Designing a minibinder against a bacteriophage Gp15 protein

The surface that the binder covers on this target, the bacteriophage Gp15 protein from Succiniclasticum, is formed by several helices and the loops between them. It mixes methionines and aromatic side chains with polar and charged ones.

Target sequence: MVDAKKIEFEFKKYMDMYKSDPELGRLMQQMTFQELFNEKFMKENSKFTSMDDMLFKSDFGLTNPLEIEKVNQEKWNAFIAKNTECETWHQFGKLAMIEWMKTVIDLWAKVKEKRAQDAKEARKAEKKSRK

Starting binder, 87 residues: MSRFDEYLDRLLELAENAENGVDADKLFEVLDEVVAEIVDDPEGQQQFRAEIVDKAMENYPKVDPFFGFKVILIVRYKIKLAKERRQ

This is the structural model for those sequences.
Amino acid sequence: MVDAKKIEFEFKKYMDMYKSDPELGRLMQQMTFQELFNEKFMKENSKFTSMDDMLFKSDFGLTNPLEIEKVNQEKWNAFIAKNTECETWHQFGKLAMIEWMKTVIDLWAKVKEKRAQDAKEARKAEKKSRK
Amino acid sequence: MSRFDEYLDRLLELAENAENGVDADKLFEVLDEVVAEIVDDPEGQQQFRAEIVDKAMENYPKVDPFFGFKVILIVRYKIKLAKERRQ
């Protein structure tokens, strides 16, 4: 059973980080459904191996997860509560966003570290060529 | 004075009134209108995504930002489908 207060706390924490860095905001614009509900996330946080597996086993006749909003939301949320530790689809989606935001922040930190190292190397090369 | 301001207002109203789920018919009506406007406009597509993210950030925590990301994903998919049907 997932603690709803913990989800809200973690979600706010990462949203605040994204609001403070324009490059993180830009990366958020590029989020895809496959990155959000990837197989690792689905296996760790549900009884399913993938989103396609979830849709197939739900029996709502969905083949496109982007049409979940079209089915009865009370029944969909009951299906989510039965097969995940979350109470609702919105909560499950926020959990996926938390994991996505964590991953992107870690990757962005590595990109910034590499840019700093490349800048150091460019300065060394320029000094060496100036005699 | 964005070209998307009226769309964003309609989407925000849907999100604020969607405690137990959004009105799917109204949602997809708005999104079909957006798609029709920007399907051949890559710059408009990028602008729409940026404005949705900005609105999600501005309205958090009052409005669940997951709603805004679902909008982005649905619009992207519908544009892909519209282009595939032309080929």
């Amino acid at each position: 059973m997932v603690d709803a207060k913990k989800i809200e706390f973690e979600f706010k924490k990462y949203m605040d980080m994204y609001k403070s860095d324009p490059e993180l905001g830009r990366l958020m614009q590029q989020m895809t459904f496959q990155e959000l509900f990837n197989e690792k996330f689905m296996k760790e946080n549900s009884k399913f191996t993938s989103m396609d597996d979830m849709l197939f086993k739900s029996d709502f006749g969905l083949t496109n997860p982007l049409e979940i909003e079209k089915v009865n939301q009370e029944k969909w949320n009951a299906f989510i509560a039965k097969n995940t530790e979350c109470e609702t689809w919105h909560q499950f989606g926020k959990l996926a966003m938390i994991e996505w935001m964590k991953t992107v922040i870690d990757l962005w930190a590595k990109v910034k570290e590499k840019r700093a190292q490349d800048a150091k190397e460019a300065r060394k090369a320029e000094k060496k060529s100036r005699k | 004075m964005s070209r998307f301001d009226e769309y964003l207002d309609r989407l925000l109203e849907l999100a604020e009134n969607a405690e137990n789920g959004v009105d799917a018919d109204k949602l997809f009506e708005v999104l079909d209108e957006v798609v029709a406007e920007i399907v051949d406009d890559p710059e408009g597509q990028q602008q729409f995504r940026a404005e949705i993210v900005d609105k999600a950030m501005e309205n958090y925590p009052k409005v669940d930002p997951f709603f805004g990301f679902k909008v982005i994903l649905i619009v992207r998919y519908k544009i892909k489908l519209a282009k595939e049907r032309r080929q």

Every structure and outcome here is a computed prediction, and none is a laboratory measurement. Each candidate is made from, and compared with, the best design so far, called the parent. Changes are always in the binder.

1. D64→Q replaces a loop aspartate that rests against target H90 and K94. Predicted affinity falls sharply, and the candidate has no reliable docked position. Glutamine is longer and uncharged, so a likely explanation is that this spot favors a short, negative side chain beside the target's lysine.

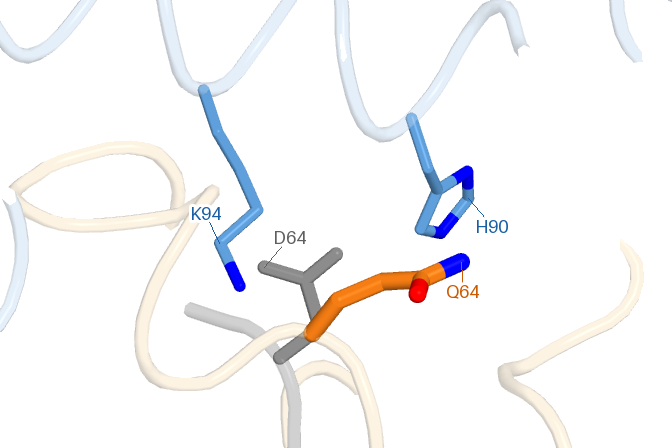
D64→Q, overlaid on the parent's pose near target H90 and K94, with the old side chain gray, the new one orange and target residues blue. Dashes in these pictures mark polar contacts in a single prediction; the description keeps to bonds found in a majority of the models.

2. V22→E alters a loop valine touching target E69, while F69→L alters a helix 4 ring lying against target M28, M31 and M97. The candidate is predicted to bind worse. E22 finds no stable partner; L69 still reaches all three methionines, but binder helix 3 loses contacts. Repulsion between glutamates or poorer filling by leucine could be responsible.

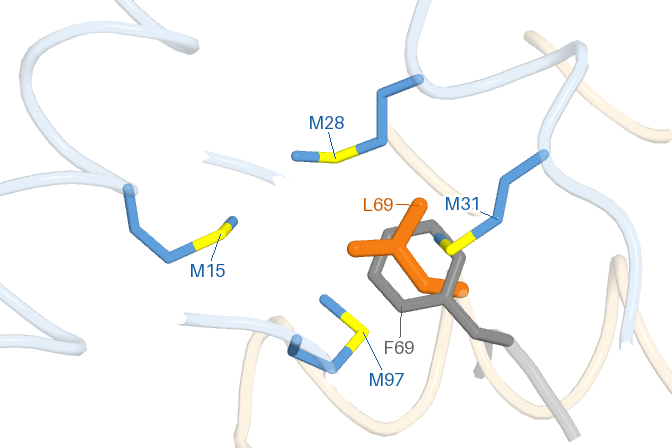
F69→L among target M15, M28, M31 and M97.

3. N20→Q lengthens a helix 1 side chain that only grazes target Q73. The change is predicted to be neutral. Q20 is just as peripheral, which probably explains why one amide serves as well as the other.

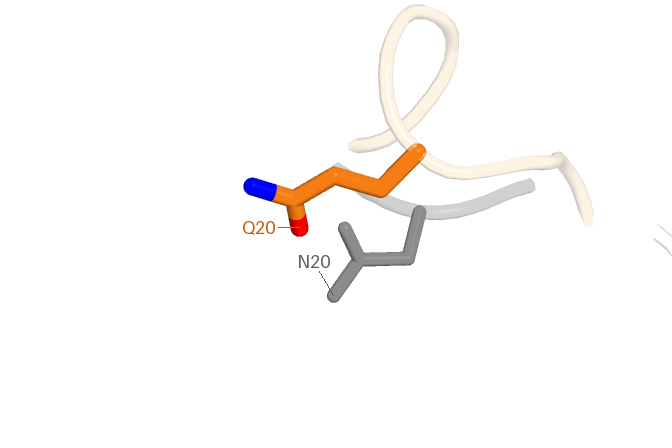
N20→Q, with no target residue near enough to draw.

4. D64→G removes the side chain beside target H90 and K94, and F69→W enlarges the ring against target M28, M31 and M97. The pair is predicted to be strongly deleterious, and no trustworthy pose emerges. Losing the aspartate may suffice, as in candidate 1, so tryptophan cannot be judged separately.

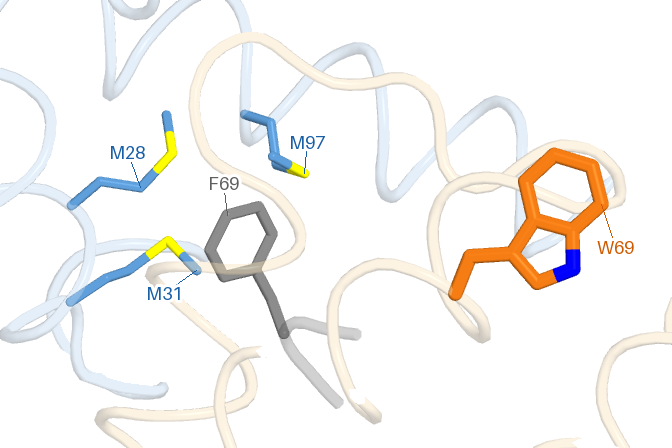
F69→W, overlaid on the parent's pose beside target M28, M31 and M97.

5. F28→Y adds a hydroxyl to a helix 2 ring that leans on target K70. Predicted affinity is essentially unchanged. Tyrosine keeps that contact, suggesting that either ring can lie along the lysine's hydrocarbon stem. The parent is retained.

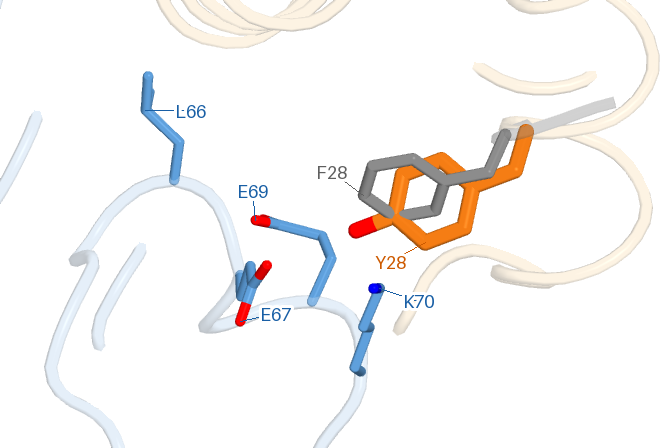
F28→Y near target L66, E67, E69 and K70.

6. F69→Y and L73→M both lie in helix 4, where F69 meets target M28, M31 and M97, and L73 meets target T32 and F33. The candidate is predicted to bind about as well as the parent and is not kept. Both new residues retain their partners, probably because one remains aromatic and the other a sizable hydrophobe.

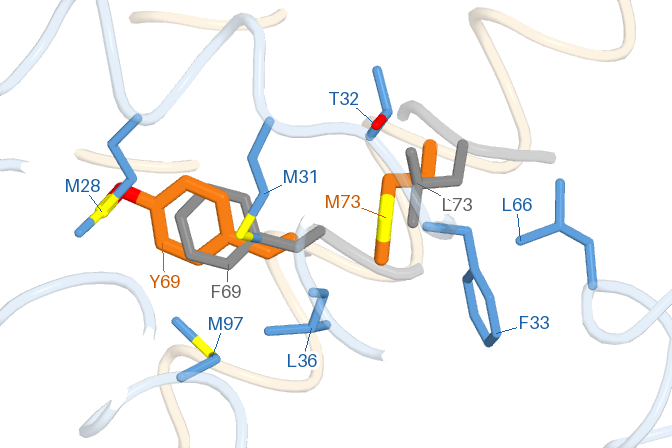
F69→Y and L73→M with target M28, M31, T32, F33, L36, L66 and M97.

7. Y77→H replaces a helix 4 tyrosine that hydrogen-bonds to target N64 and sits against both N64 and L66. This is predicted to be neutral, so tyrosine stays. Histidine reproduces the bond and the packing, apparently because it too combines a flat ring with a polar group.

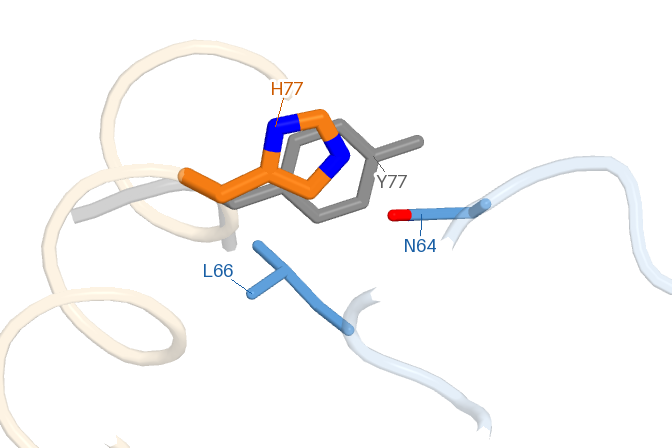
Y77→H beside target N64 and L66.

8. A56→L enlarges a helix 3 residue that has no consistent contact with the target. Predicted affinity rises substantially, and this candidate becomes the parent. L56 makes no steady contact either, but the interface adjusts elsewhere: binder A24 and F28 reach target E69, and F28 also reaches L66, while binder V22, V53 and M57 each lose a contact. Leucine may alter how the binder's own helices pack, though the contacts do not establish a cause.

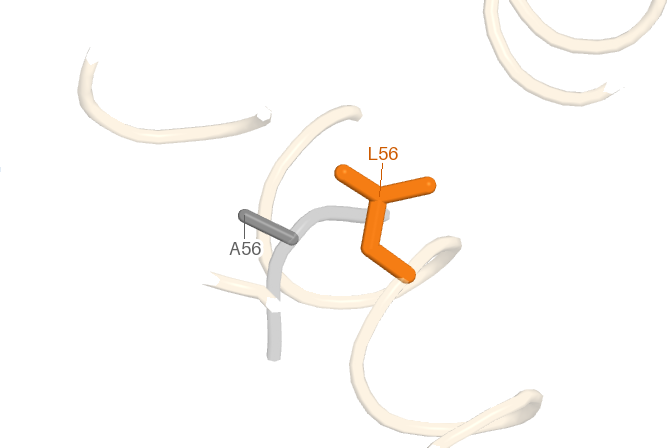
A56→L, with no target residue within drawing range.

9. K70→M replaces the helix 4 lysine that forms a salt bridge with target E69, and L81→F replaces a residue that just brushes target L66. The candidate is predicted to bind much worse. M70 lies against target L66 instead, and F81 has no lasting contact. The missing charge pair is the most plausible cause, although neither change is tested alone.

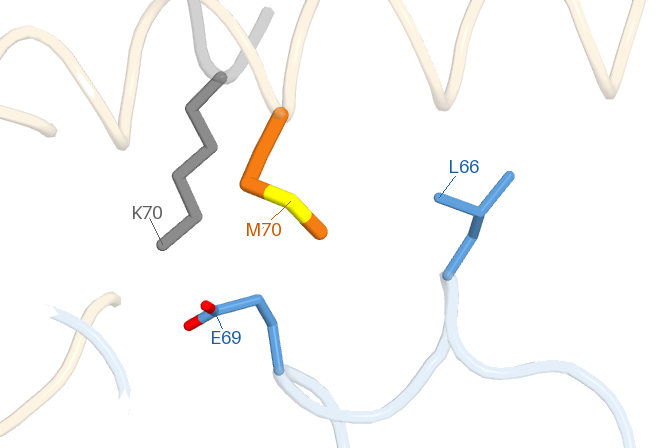
K70→M near target L66 and E69.

10. Y77→V removes a ring that, in the current parent, spreads over target F33, N64, P65 and L66. Predicted affinity falls steeply. Valine reaches only L66. Since histidine was tolerated in the earlier parent, the position seems to need a ring's reach and breadth, which a short, branched hydrophobe cannot supply.

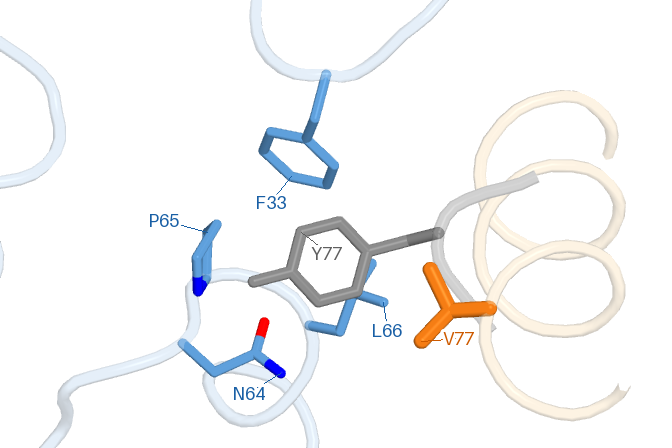
Y77→V with target F33, N64, P65 and L66.

11. L73→A shortens a leucine nestled among target M31, T32, F33 and L36. The change is predicted to be highly deleterious. Alanine touches only F33, and the binder shifts on the target. Leucine and, in candidate 6, methionine presumably fill a hydrophobic space that a methyl group leaves largely empty.

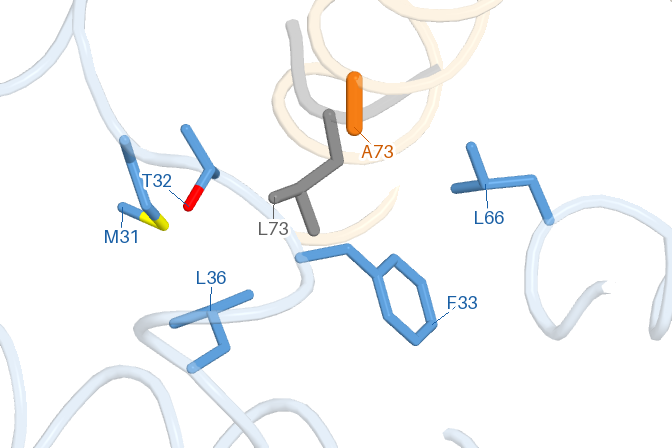
L73→A among target M31, T32, F33, L36 and L66.

12. D25→P affects a helix 2 residue with no regular target partner. D64→F replaces the aspartate that now forms a salt bridge with target K94, although it also lies near the like-charged target E8. Predicted affinity falls a long way. P25 remains without a partner, F64 merely leans on K94, and the pose moves. Proline may disturb its helix, but the result also fits the earlier losses on removing the charge at 64.

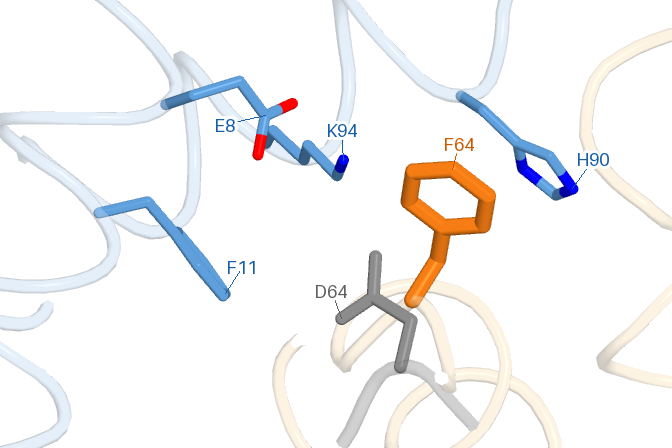
D64→F near target E8, F11, H90 and K94.

13. F66→M replaces a helix 4 ring set against target F11, H90, G93, K94 and M97, while L73→A again trims the leucine among target M31, T32, F33 and L36. This candidate is predicted to bind far worse. M66 retains H90, G93 and M97, and A73 only skims target L66. Because L73→A is so costly alone, the result says little about methionine at 66.

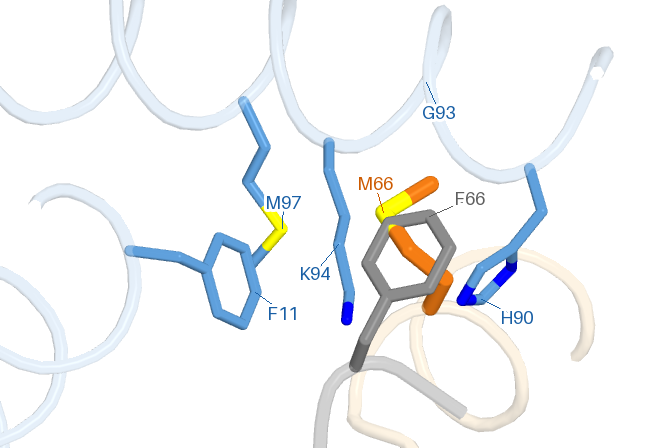
F66→M with target F11, H90, G93, K94 and M97.

14. F66→H puts a polar ring at the site lined by target F11, H90, G93, K94 and M97, and I72→R replaces a helix 4 isoleucine touching target Q29. Together they are predicted to be severely deleterious. No dependable pose is found, so new contacts cannot be read. Both changes trade a hydrophobe for a group that is costly to bury, and either might be the problem.

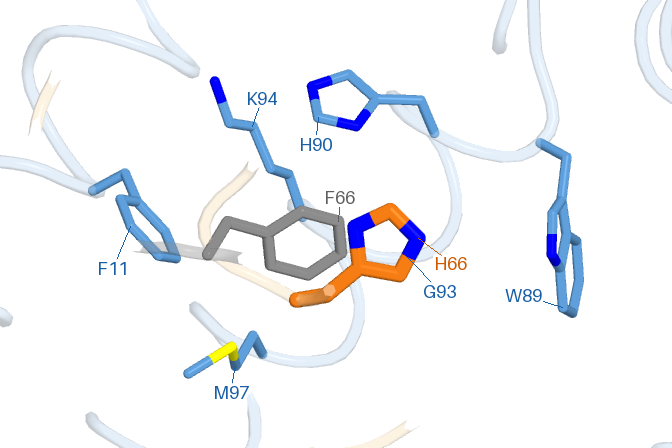
F66→H with target F11, W89, H90, G93, K94 and M97.

15. A50→S adds a hydroxyl to a helix 3 residue at the fringe of target Y18 and Q29. With it comes F66→M, again at the ring that meets target F11, H90, G93, K94 and M97. The combination is predicted to be beneficial, and both changes join A56→L in the new parent. S50 hydrogen-bonds to target Q29, and M66 keeps all of phenylalanine's partners. Binder Q46 also gains contact with target R26, and binder D64 hydrogen-bonds to target H90. The added polar bonds or methionine's flexible fit may explain the gain, but the credit cannot be divided.

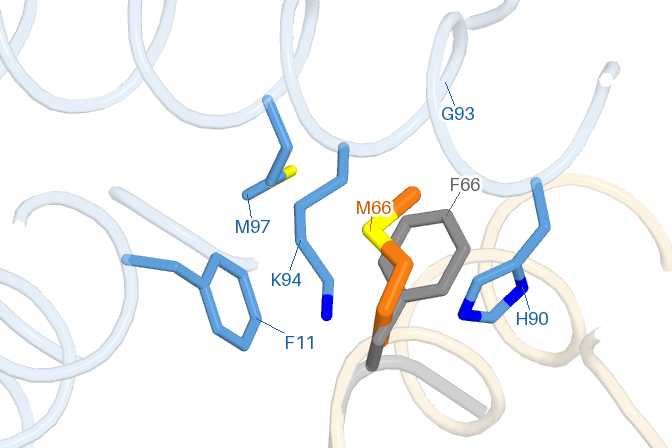
F66→M alongside target F11, H90, G93, K94 and M97.

16. N17→E changes a helix 1 residue lacking steady target contact, and M57→L changes a helix 3 methionine that lies across target M15, Y18 and K19. Predicted affinity falls. E17 stays out of contact, L57 only glances off target Q29, and binder S50 loses its hydrogen bond. Branched leucine probably cannot match methionine's reach, though an effect of the added charge is not excluded.

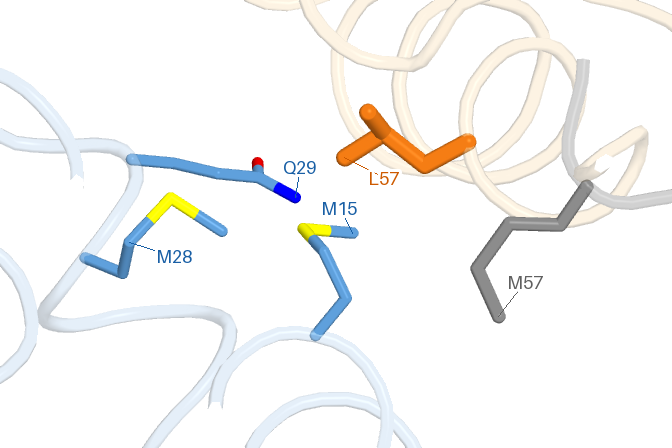
M57→L near target M15, M28 and Q29, with the parent overlaid on the new pose.

17. R76→K replaces a helix 4 arginine that rests on target Q30 and hydrogen-bonds to the backbone of Q30 and M31. Predicted affinity holds about level, and the parent stands. Lysine loses the packing but keeps the backbone bonds, suggesting that a long hydrogen-bond donor is the main requirement.

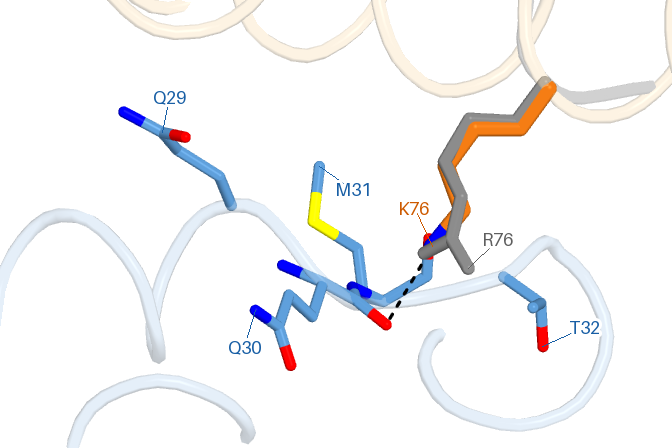
R76→K beside target Q29, Q30, M31 and T32.

The best design overall is candidate 15, which carries A50→S, A56→L and F66→M. It is predicted to bind much better than the starting binder, with a confidently modelled interface.

Final sequence: MSRFDEYLDRLLELAENAENGVDADKLFEVLDEVVAEIVDDPEGQQQFRSEIVDKLMENYPKVDPMFGFKVILIVRYKIKLAKERRQ

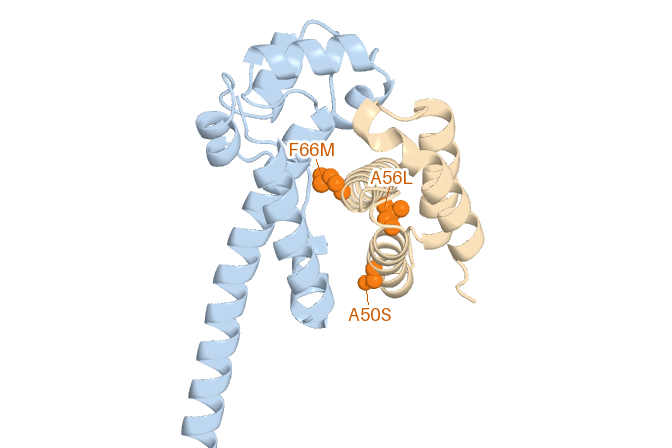
The final complex, with the target pale blue, the binder pale orange and side chains that differ from the start as orange spheres.

The predictions favor a binder whose helix 4 lays hydrophobic side chains along the target. Position 66 suits methionine or phenylalanine against target F11, H90 and M97. Position 69 suits an aromatic ring among the target's methionines, and 73 needs the bulk of leucine or methionine near target F33. Position 77 favors a ring, tyrosine or histidine, over target N64 and L66.

Around this core, the favored polar contacts are binder D64 with target H90 and K94, binder K70 with target E69, and arginine or lysine at 76 with the backbone of target Q30 and M31. In helix 3, the predictions favor methionine at 57 over target M15, Y18 and K19, and leucine at 56, despite its lack of direct contact. Serine at 50, bonding to target Q29, is supported only together with M66.

The clearest things to avoid are small side chains at 73 or 77 and loss of the aspartate at 64. Removing the charge at 70, putting leucine at 57 and placing polar residues at 66 and 72 also look unfavorable, but that evidence comes only from paired changes.